# Nanobody swaps against a Bacteroidota tetratricopeptide repeat protein

A phenylalanine on one helix of the target, a tetratricopeptide repeat protein from Bacteroidota, draws side chains from all three binding loops (CDRs) of the starting nanobody and from its framework. All structures here are predictions, and every binding outcome is computed from them, not measured.

Target sequence: MASFERIEQIKTFLEKTPEDAFLNYALAIEYIALNKDDEAKSIFVKLIEVQPDYFATYYHLAKLYEREANDSKAIATYEAGINVTKRLGEKHALSELSAALEELTF

Starting nanobody: QVKLEESGGGLVQAGGSLRLSCAASGRISSIGAAGWFRQTPGKERELVAAILGGDSNTHYADSVKGRFTISRDNAKSTVYLQMNSLKPEDTAVYYCAANFFTEPYFYWGPGTQVTVSS

This is the structural model for those sequences.
């Protein structure tokens, strides 16, 4: 199934439940796959506002900031995700966020 | 390339239980998000359960709440759907979708048939 068809299906689900965090996350990931970084970033910024404990958002948002050469925002976003994952005891996610931050900062 | 494969579907009597599995092949990776969708003949596909990032971050459609449980096993790169107290209206093809934490892709499985007889 083509990526545009998947996006339209996700949007159809969102008509019924527009604030669903999983569906919004899935939509943003599909946008990244199409190199639609601005659309993905807009969704991830909103997700952090309404669902700050959904820590996968921090990884992908930080990667988007890296791609646009905004390393200061990327670092801040990784650090926010690290703080959330520490508080929640999410060891795998913490390790992955920490590794990405270390790679970016040497 | 990562592939998802659903298993555990089949025919079951109303009131019964099934456990669906969705296994990722070829990669060991943390599951960032996963969901189970279903589609009945003549109807649109619907999200029935999702797990986001953490073990306690789950969401269920009202129609399955209290009866279905989503879970994951990161060591096996597998997502589960435990379906209890099944009803004929749960008859559908069940599809798994998953994102692995560091990957900018969602993967969709081919689906498995669940048939609940009255």
């Amino acid at each position: 199934m083509a990526s545009f068809e998947r996006i339209e299906q996700i949007k159809t689900f969102l008509e019924k439940t527009p604030e669903d965090a999983f569906l919004n996350y899935a939509l943003a990931i599909e946008y990244i796959a199409l190199n639609k970084d601005d659309e993905a970033k807009s969704i991830f910024v909103k997700l952090i506002e309404v669902q700050p404990d959904y820590f996968a958002t921090y990884y992908h948002l930080a990667k988007l900031y890296e791609r646009e050469a905004n390393d200061s925002k990327a670092i801040a976003t990784y650090e926010a995700g690290i703080n959330v994952t520490k508080r929640l005891g999410e060891k795998h996610a913490l390790s992955e966020l920490s590794a990405a931050l270390e790679e970016l900062t040497f | 390339q990562v592939k998802l494969e659903e298993s555990g579907g089949g025919l079951v009597q109303a009131g019964g239980s099934l456990r669906l599995s969705c296994a990722a092949s070829g990669r060991i990776s943390s599951i960032g998000a996963a969901g189970w969708f279903r589609q009945t003949p003549g109807k649109e596909r619907e999200l029935v359960a999702a797990i986001l990032g953490g073990d306690s971050n789950t969401h269920y459609a009202d129609s399955v709440k209290g009866r279905f449980t989503i879970s994951r096993d990161n060591a096996k790169s597998t997502v589960y759907l435990q379906m209890n107290s099944l009803k004929p209206e749960d008859t559908a093809v069940y599809y798994c979708a998953a994102n692995f934490f560091t990957e900018p892709y969602f993967y969709w499985g081919p689906g498995t048939q669940v048939t609940v007889s009255s």

Numbering is sequential along each chain, with no antibody scheme. The phenylalanine is target Phe22. Nearby, binder Phe101 lies against target Phe55, Ala56 and Tyr59, while binder Glu44 forms a salt bridge with target Lys16. Each round applies swaps to the best design so far, initially the starting nanobody, and every swapped residue belongs to the binder.

## Round 1: p.Ile28Thr/p.Asn57Ile/p.Tyr105Arg

Compared with the starting design, this variant is predicted to bind better and is carried forward. In CDR2, Asn57 only grazes target Tyr54, whereas isoleucine packs against it and target Gln51. That nonpolar contact may explain the gain, though no swap is tested alone. CDR1 position 28 makes no lasting contact either way, and CDR3 position 105 gives up its packing on target Ala33.

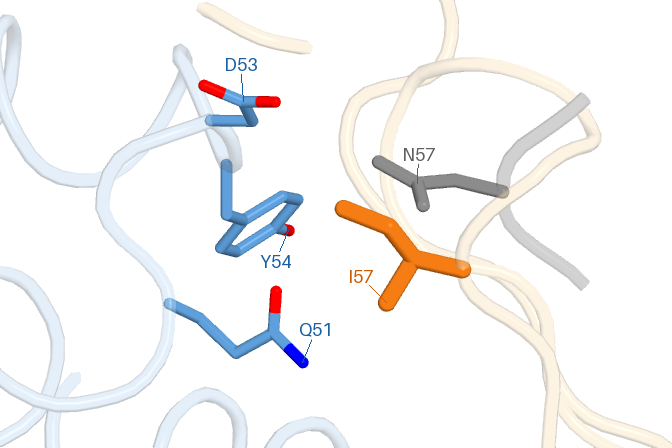
The p.Asn57Ile swap beside target Gln51, Asp53 and Tyr54, with the old side chain gray, the new one orange and target residues blue. In every panel, a dashed line is a polar contact in that particular model; only those that persist from model to model count as bonds in the text.

## Round 2: p.Ser30Asn/p.Gly35Leu/p.Asp55Gly

The modelled binding outlook is positive, and these swaps are retained. In CDR1, Asn30 packs and hydrogen-bonds with target His92, which serine hardly reaches, and Leu35 adds packing on target Phe22. In CDR2, removing Asp55 may ease repulsion from target Glu90, which now bonds to the backbone of binder Gly54. The individual contributions are unresolved.

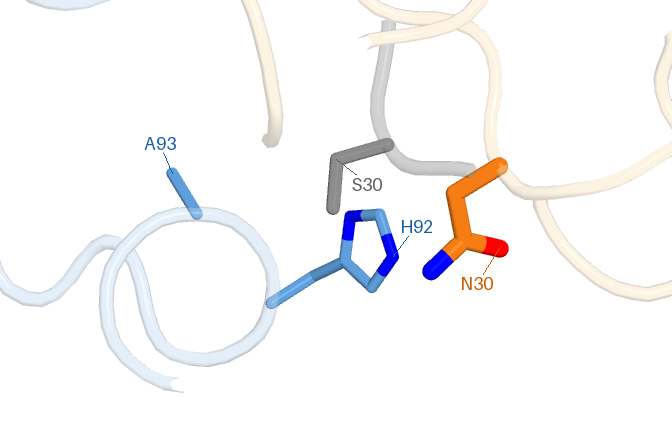
The p.Ser30Asn swap with target His92 and Ala93.

## Round 3: p.Leu52Tyr/p.Ser56Asn/p.Thr102Gly

These swaps give a much worse predicted binder, with no reliable pose, and are dropped. In the best design so far, Leu52 nestles among target Phe22, Tyr54, Phe55 and Ala56, Ser56 hydrogen-bonds to target Glu90, and Thr102 rests on target Tyr59 and Glu96. Tyrosine may crowd the aromatic cluster, but any of the swaps could be responsible.

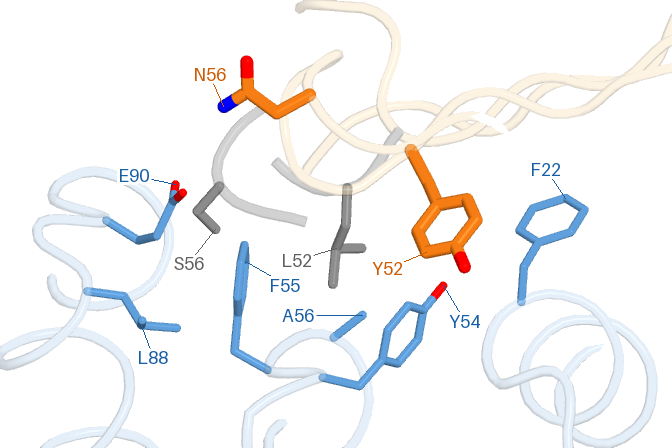
The p.Leu52Tyr/p.Ser56Asn swaps near target Phe22, Tyr54, Phe55 and Glu90.

## Round 4: p.Ala50Ser/p.Thr102Phe/p.Pro104Asn

Relative to the best design so far, predicted binding is far worse, and the variant is discarded. Ser50 stays on target Phe22, and Asn104 adds a hydrogen bond to target His60. Phe102 spreads onto target Phe55, Ala56 and Ala93, a surface that binder Phe101 covers in the parent. The pose shifts and binder Asn30 leaves target His92, suggesting that the new contacts come at the expense of the existing fit.

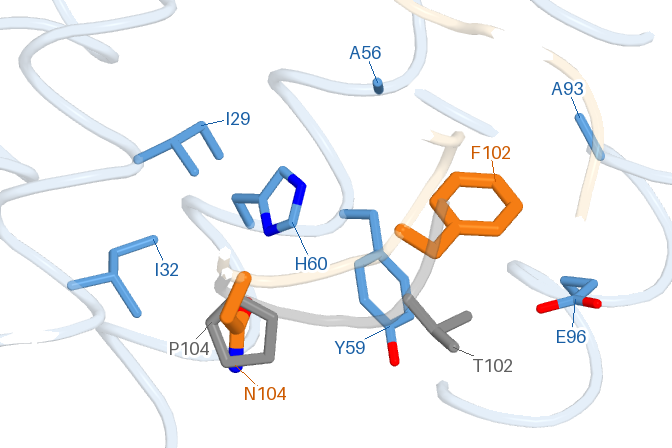
The p.Thr102Phe/p.Pro104Asn swaps near target Ile32, Tyr59, His60 and Glu96.

## Round 5: p.Leu35Phe/p.Ile57Leu/p.Asn99Pro

The computed outlook is strongly negative, so nothing is kept. Phe35 still contacts target Phe22, but the binder shifts, and position 57 leaves target Phe22, Asp53 and Phe55 for Thr17. In CDR3, Pro99 lacks the amide through which asparagine hydrogen-bonds to target Tyr25, a possible anchor for the original pose.

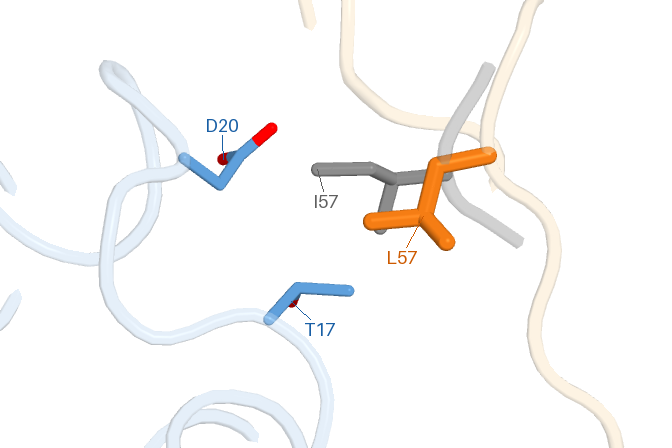
The p.Ile57Leu swap near target Thr17 and Asp20, with the old binder laid onto the new pose.

## Round 6: p.Leu35Ser/p.Leu52Ile/p.Ser56Ala

The result is a far weaker binder in the model and is set aside. Ser35 remains against target Phe22. Ile52, which branches closer to the backbone than leucine, loses target Phe22 and Ala56. Ala56 of the binder has no hydroxyl and disengages from target Glu90. Both CDR2 losses plausibly contribute.

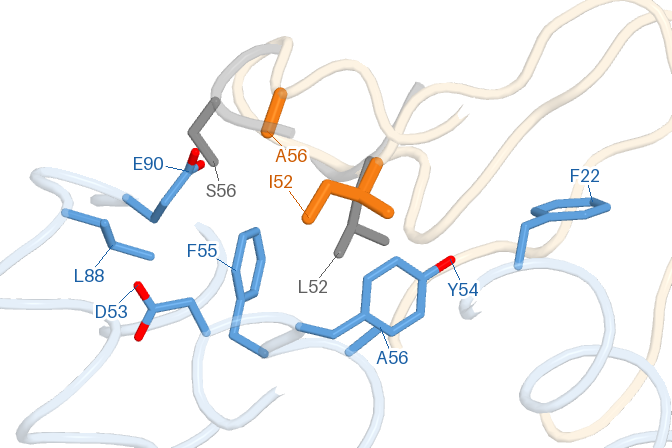
The p.Leu52Ile/p.Ser56Ala swaps with target Phe22, Tyr54, Phe55 and Glu90.

## Round 7: p.Ile51Leu/p.Gly53Tyr/p.Thr102Ser

Against the best design so far, this combination is predicted to be much worse and is rejected. Position 51 hardly meets the target either way, and Ser102 hydrogen-bonds to target Glu96. Tyr53 gains packing on target Phe55, but binder Leu52 loses it, and the backbone bonds from binder Gly54 and Ser56 to target Glu90 disappear. A ring in place of glycine may distort this turn.

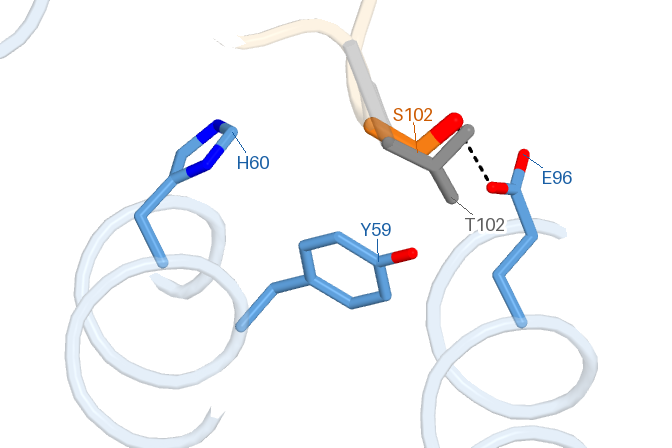
The p.Thr102Ser swap with target Tyr59, His60 and Glu96.

## Round 8: p.Gly54Ser/p.Phe100Met

The predicted outlook is positive, and both swaps are carried forward. Ser54 keeps the backbone bond to target Glu90 and adds one from its hydroxyl, a good partner for a carboxylate. Position 100 has no persistent target contact before or after, so serine is the likelier source of the gain, although an indirect effect of methionine remains possible.

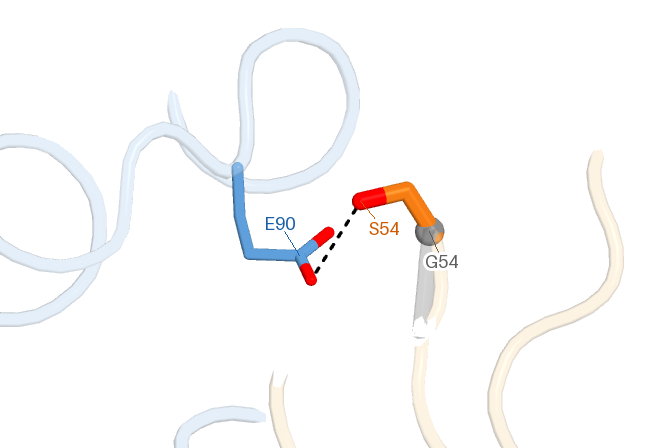
The p.Gly54Ser swap beside target Glu90.

## Round 9: p.Leu52Met/p.Phe101Pro/p.Arg105Gly

These swaps make a much poorer predicted binder and are dropped. Phe101 packs against target Phe55, Ala56, Tyr59, Ala93 and Glu96 and bonds through its backbone to target His60. Proline, with no aromatic ring or backbone NH, merely brushes target Tyr59 and His60, probably a major cost. Met52 also loses target Phe55, while position 105 stays peripheral.

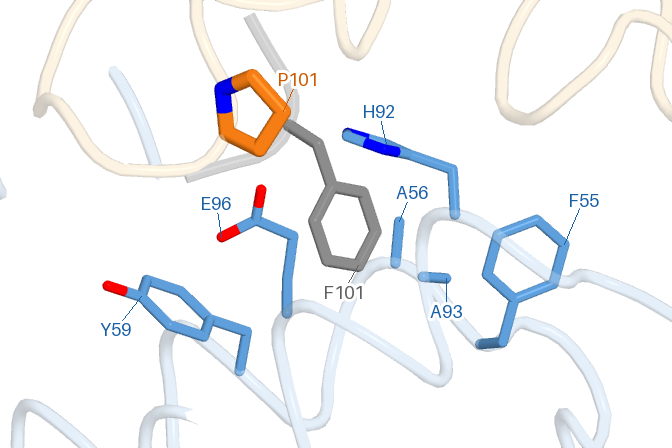
The p.Phe101Pro swap with target Phe55, Tyr59, Ala93 and Glu96.

## Round 10: p.Leu35Gly/p.Thr102Ser

Predicted binding is about equivalent to that of the best design so far, which stays in place. Gly35 nearly loses contact with target Phe22, but binder framework residues Phe37 and Leu47 move onto it, perhaps compensating. Ser102 keeps target Tyr59 and hydrogen-bonds to Glu96. Leu35 therefore seems dispensable, and serine at 102 is an unlikely main cause of the loss in round 7.

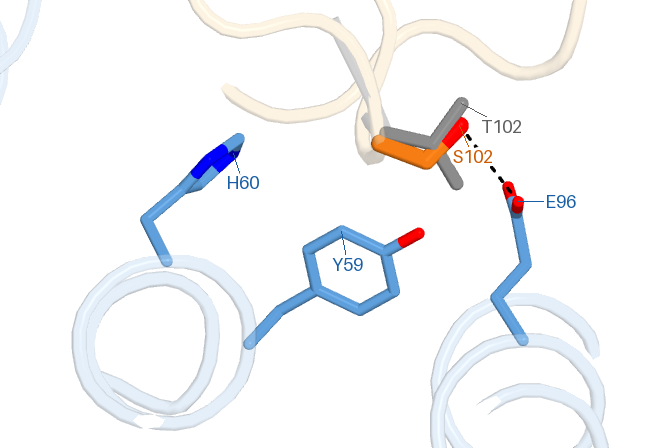
The p.Thr102Ser swap beside target Tyr59, His60 and Glu96.

## Round 11: p.Ser54Tyr/p.Thr58Phe/p.Arg105Asn

The modelled outlook is sharply negative, and the swaps are discarded. Tyr54 of the binder packs on target Phe55, Glu90, His92 and Ala93 but forfeits serine's hydrogen bonds to Glu90, while binder Leu52 loses target Phe55 and Ala56. Positions 58 and 105 remain marginal contacts, so bulk at 54 is the likeliest problem.

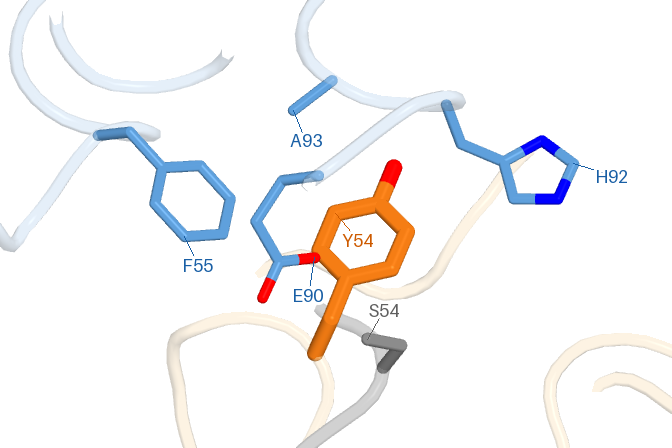
The p.Ser54Tyr swap with target Phe55, Glu90, His92 and Ala93.

## Round 12: p.Ala33Ile/p.Ile51Leu/p.Phe101Val

This variant is a worse binder by prediction and is not kept. Ile33 extends CDR1 packing from target Phe22 and Tyr25 to Tyr54 and Ala56, and Leu51 remains marginal. Val101 preserves the backbone bond to target His60 but appears too short to reach Phe55, Ala56 and Tyr59. Binder Ser56 also loses its backbone bond to target Glu90.

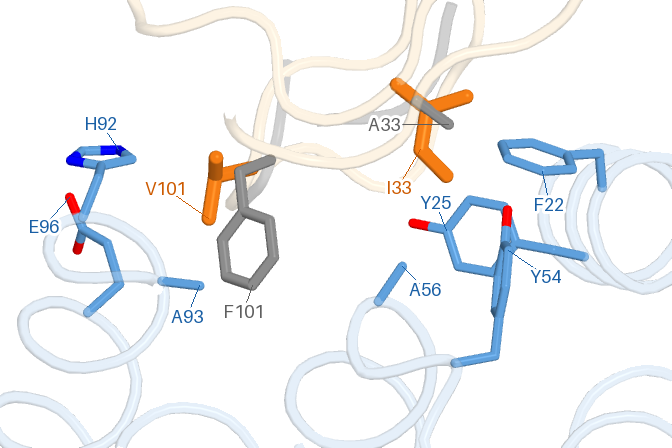
The p.Ala33Ile/p.Phe101Val swaps with target Phe22, Tyr25, His92 and Glu96.

## Round 13: p.Asn30Phe/p.Arg105Gly/p.Phe106Ile

Compared with the best design so far, these swaps are predicted to bind worse and are dropped. Phe30 packs on target His92 and Ala93, and Gly105 gains a backbone hydrogen bond with target Ile29. In CDR3, Ile106 keeps target Ala26 and Ile29 but trades Tyr25 for Glu30. Losing that aromatic partner may outweigh the additions.

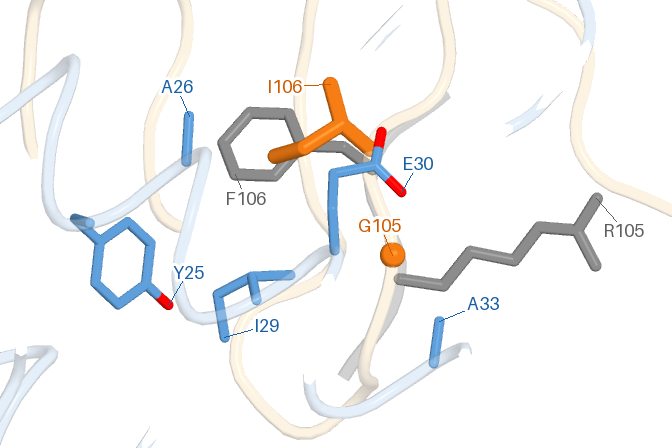
The p.Arg105Gly/p.Phe106Ile swaps along target Tyr25, Ala26, Ile29 and Glu30.

## Round 14: p.Ser54Phe/p.Ile57Leu

The computed outlook is strongly negative, and the pair is rejected. Phe54 packs on target Phe55, Glu90 and His92 without serine's hydrogen bonds. Leu57 retains only target Tyr54, where isoleucine also reaches Phe22, Asp53 and Phe55. Leucine and isoleucine are equal in size, so shape appears to matter at 57.

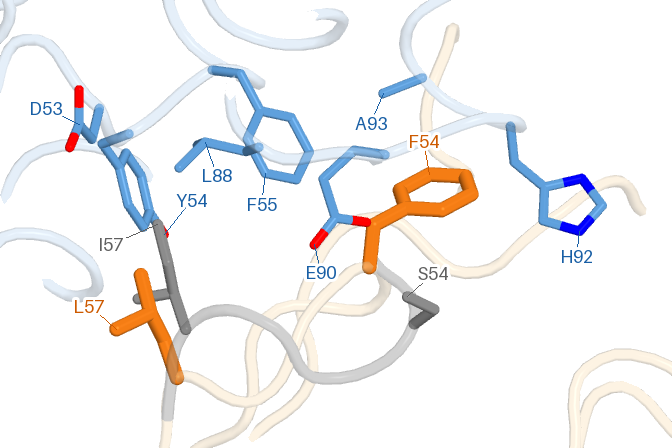
The p.Ser54Phe/p.Ile57Leu swaps with target Tyr54, Phe55, Glu90 and His92.

## Round 15: p.Gly53Asp/p.Thr58Tyr/p.Phe101Leu

The model gives a far worse binder with no dependable pose, and the swaps are set aside. Asp53 introduces negative charge where glycine lies close to target Glu90, and Leu101 removes a broadly packed ring. Thr58 only skims target Phe22 in the parent. Repulsion and lost packing are both plausible, but no reliable contacts distinguish them.

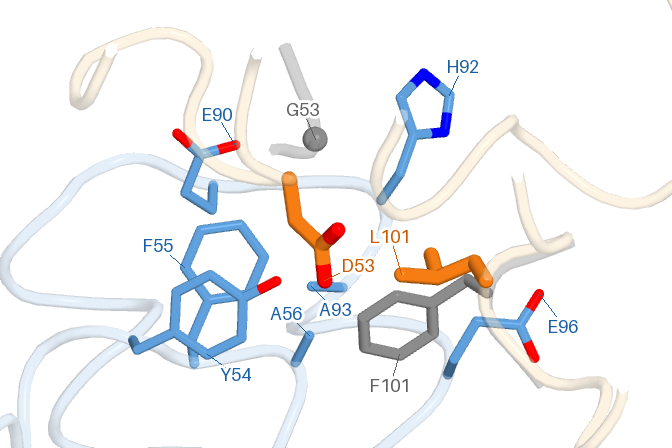
The p.Gly53Asp/p.Phe101Leu swaps near target Phe55, Glu90, Ala93 and Glu96.

## Round 16: p.Leu35Ser/p.Ile57Gly/p.Asn99Val

Predicted binding falls far below that of the best design so far, which is retained. Ser35 still touches target Phe22, but Gly57 loses all of isoleucine's packing. Val99 packs on target Tyr25 and Ile29 without a hydrogen bond, and binder Phe106 slips off Tyr25. The changes at 57 and 99 could both contribute.

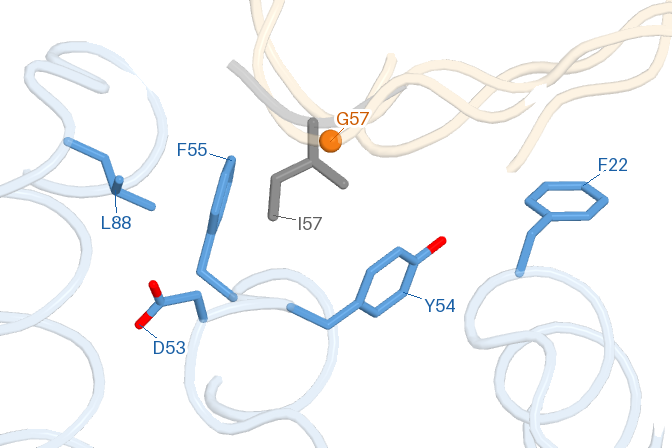
The p.Ile57Gly swap with target Phe22, Asp53, Tyr54 and Phe55.

## Round 17: p.Leu35Pro/p.Leu52Gln

The predicted outlook is very unfavorable, and neither swap is kept. Gln52 hydrogen-bonds to the backbone of target Phe55 and Ala56 but leaves Phe22, as does binder Ile57. The new bonds may not repay the cost of burying a polar amide. Pro35 keeps contact with target Phe22, though it could strain its own strand.

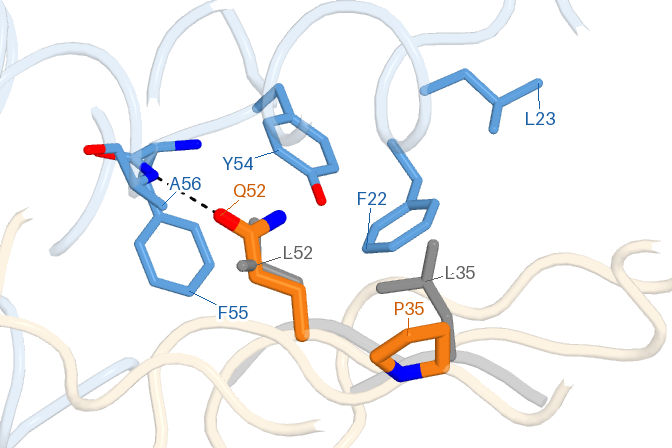
The p.Leu35Pro/p.Leu52Gln swaps with target Phe22, Tyr54, Phe55 and Ala56.

## Round 18: p.Leu35His/p.Ser54Ala/p.Phe106Leu

These swaps yield a weaker predicted binder and are discarded. His35 adds a hydrogen bond to the backbone of target Phe22, while Ala54 keeps only the backbone bond to target Glu90. Leu106 leaves target Tyr25, Ala26 and Ile29 for Glu30. The missing hydroxyl and ring probably outweigh the new bond.

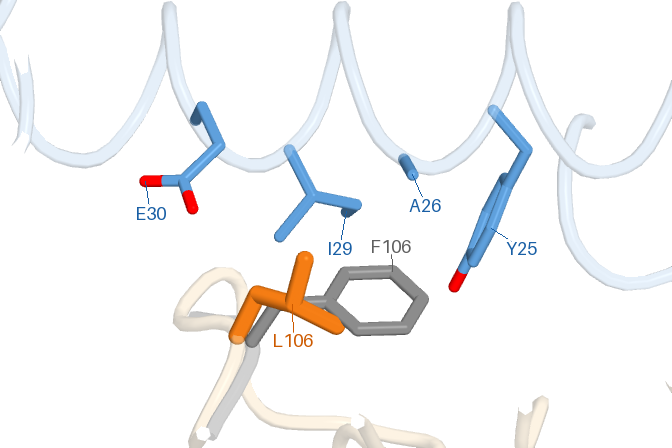
The p.Phe106Leu swap with target Tyr25, Ala26, Ile29 and Glu30.

## Round 19: p.Leu35Tyr/p.Gly53Tyr/p.Ile57Trp

Against the best design so far, the prediction is much worse, with no credible pose, and the variant is dropped. All the swaps add large rings where the parent already lies close to target Phe22 or Phe55. Overcrowding is a reasonable inference, but contacts cannot confirm it.

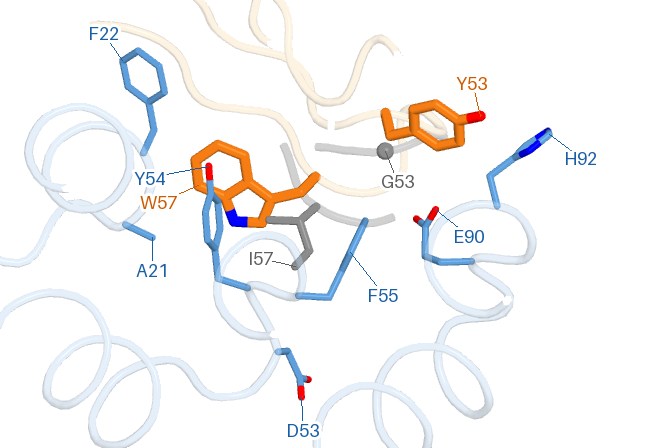
The p.Gly53Tyr/p.Ile57Trp swaps near target Phe22, Tyr54, Phe55 and Glu90.

## The final design and what the target favors

The best design overall comes from round 8 and carries p.Ile28Thr/p.Ser30Asn/p.Gly35Leu/p.Gly54Ser/p.Asp55Gly/p.Asn57Ile/p.Phe100Met/p.Tyr105Arg. It is predicted to bind far better than the start, with a confidently modelled interface.

Final nanobody: QVKLEESGGGLVQAGGSLRLSCAASGRTSNIGAALWFRQTPGKERELVAAILGSGSITHYADSVKGRFTISRDNAKSTVYLQMNSLKPEDTAVYYCAANMFTEPRFYWGPGTQVTVSS

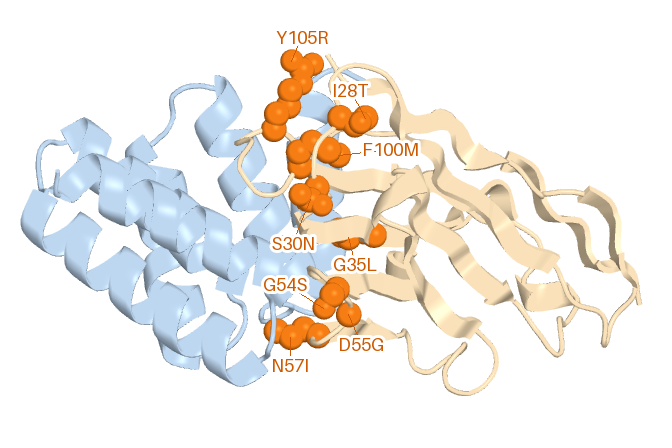
The whole final complex, with the target pale blue, the binder pale orange and side chains that differ from the start as orange spheres.

Because swaps are always combined, preferences at single positions are inferences. The predictions favor close-fitting aliphatic side chains, binder Leu52 and Ile57, against target Phe22, Tyr54 and Phe55. They favor aromatic rings in CDR3: Phe101 on target Phe55, Ala56 and Tyr59, and Phe106 on target Tyr25, Ala26 and Ile29, with binder Asn99 hydrogen-bonding to Tyr25.

Target Glu90 is best met by a small, uncharged turn, with glycine at binder positions 53 and 55 and serine at 54 and 56. Binder Asn30 lies against target His92, and unchanged framework residues cover target Phe13, Lys16 and Leu23. Binder positions 35 and 102 show some tolerance for smaller residues.

The predictions disfavor bulk or negative charge in the CDR2 turn, replacement of Leu52, Ile57 or Asn99, and loss of the rings at 101 and 106, even when other contacts are gained.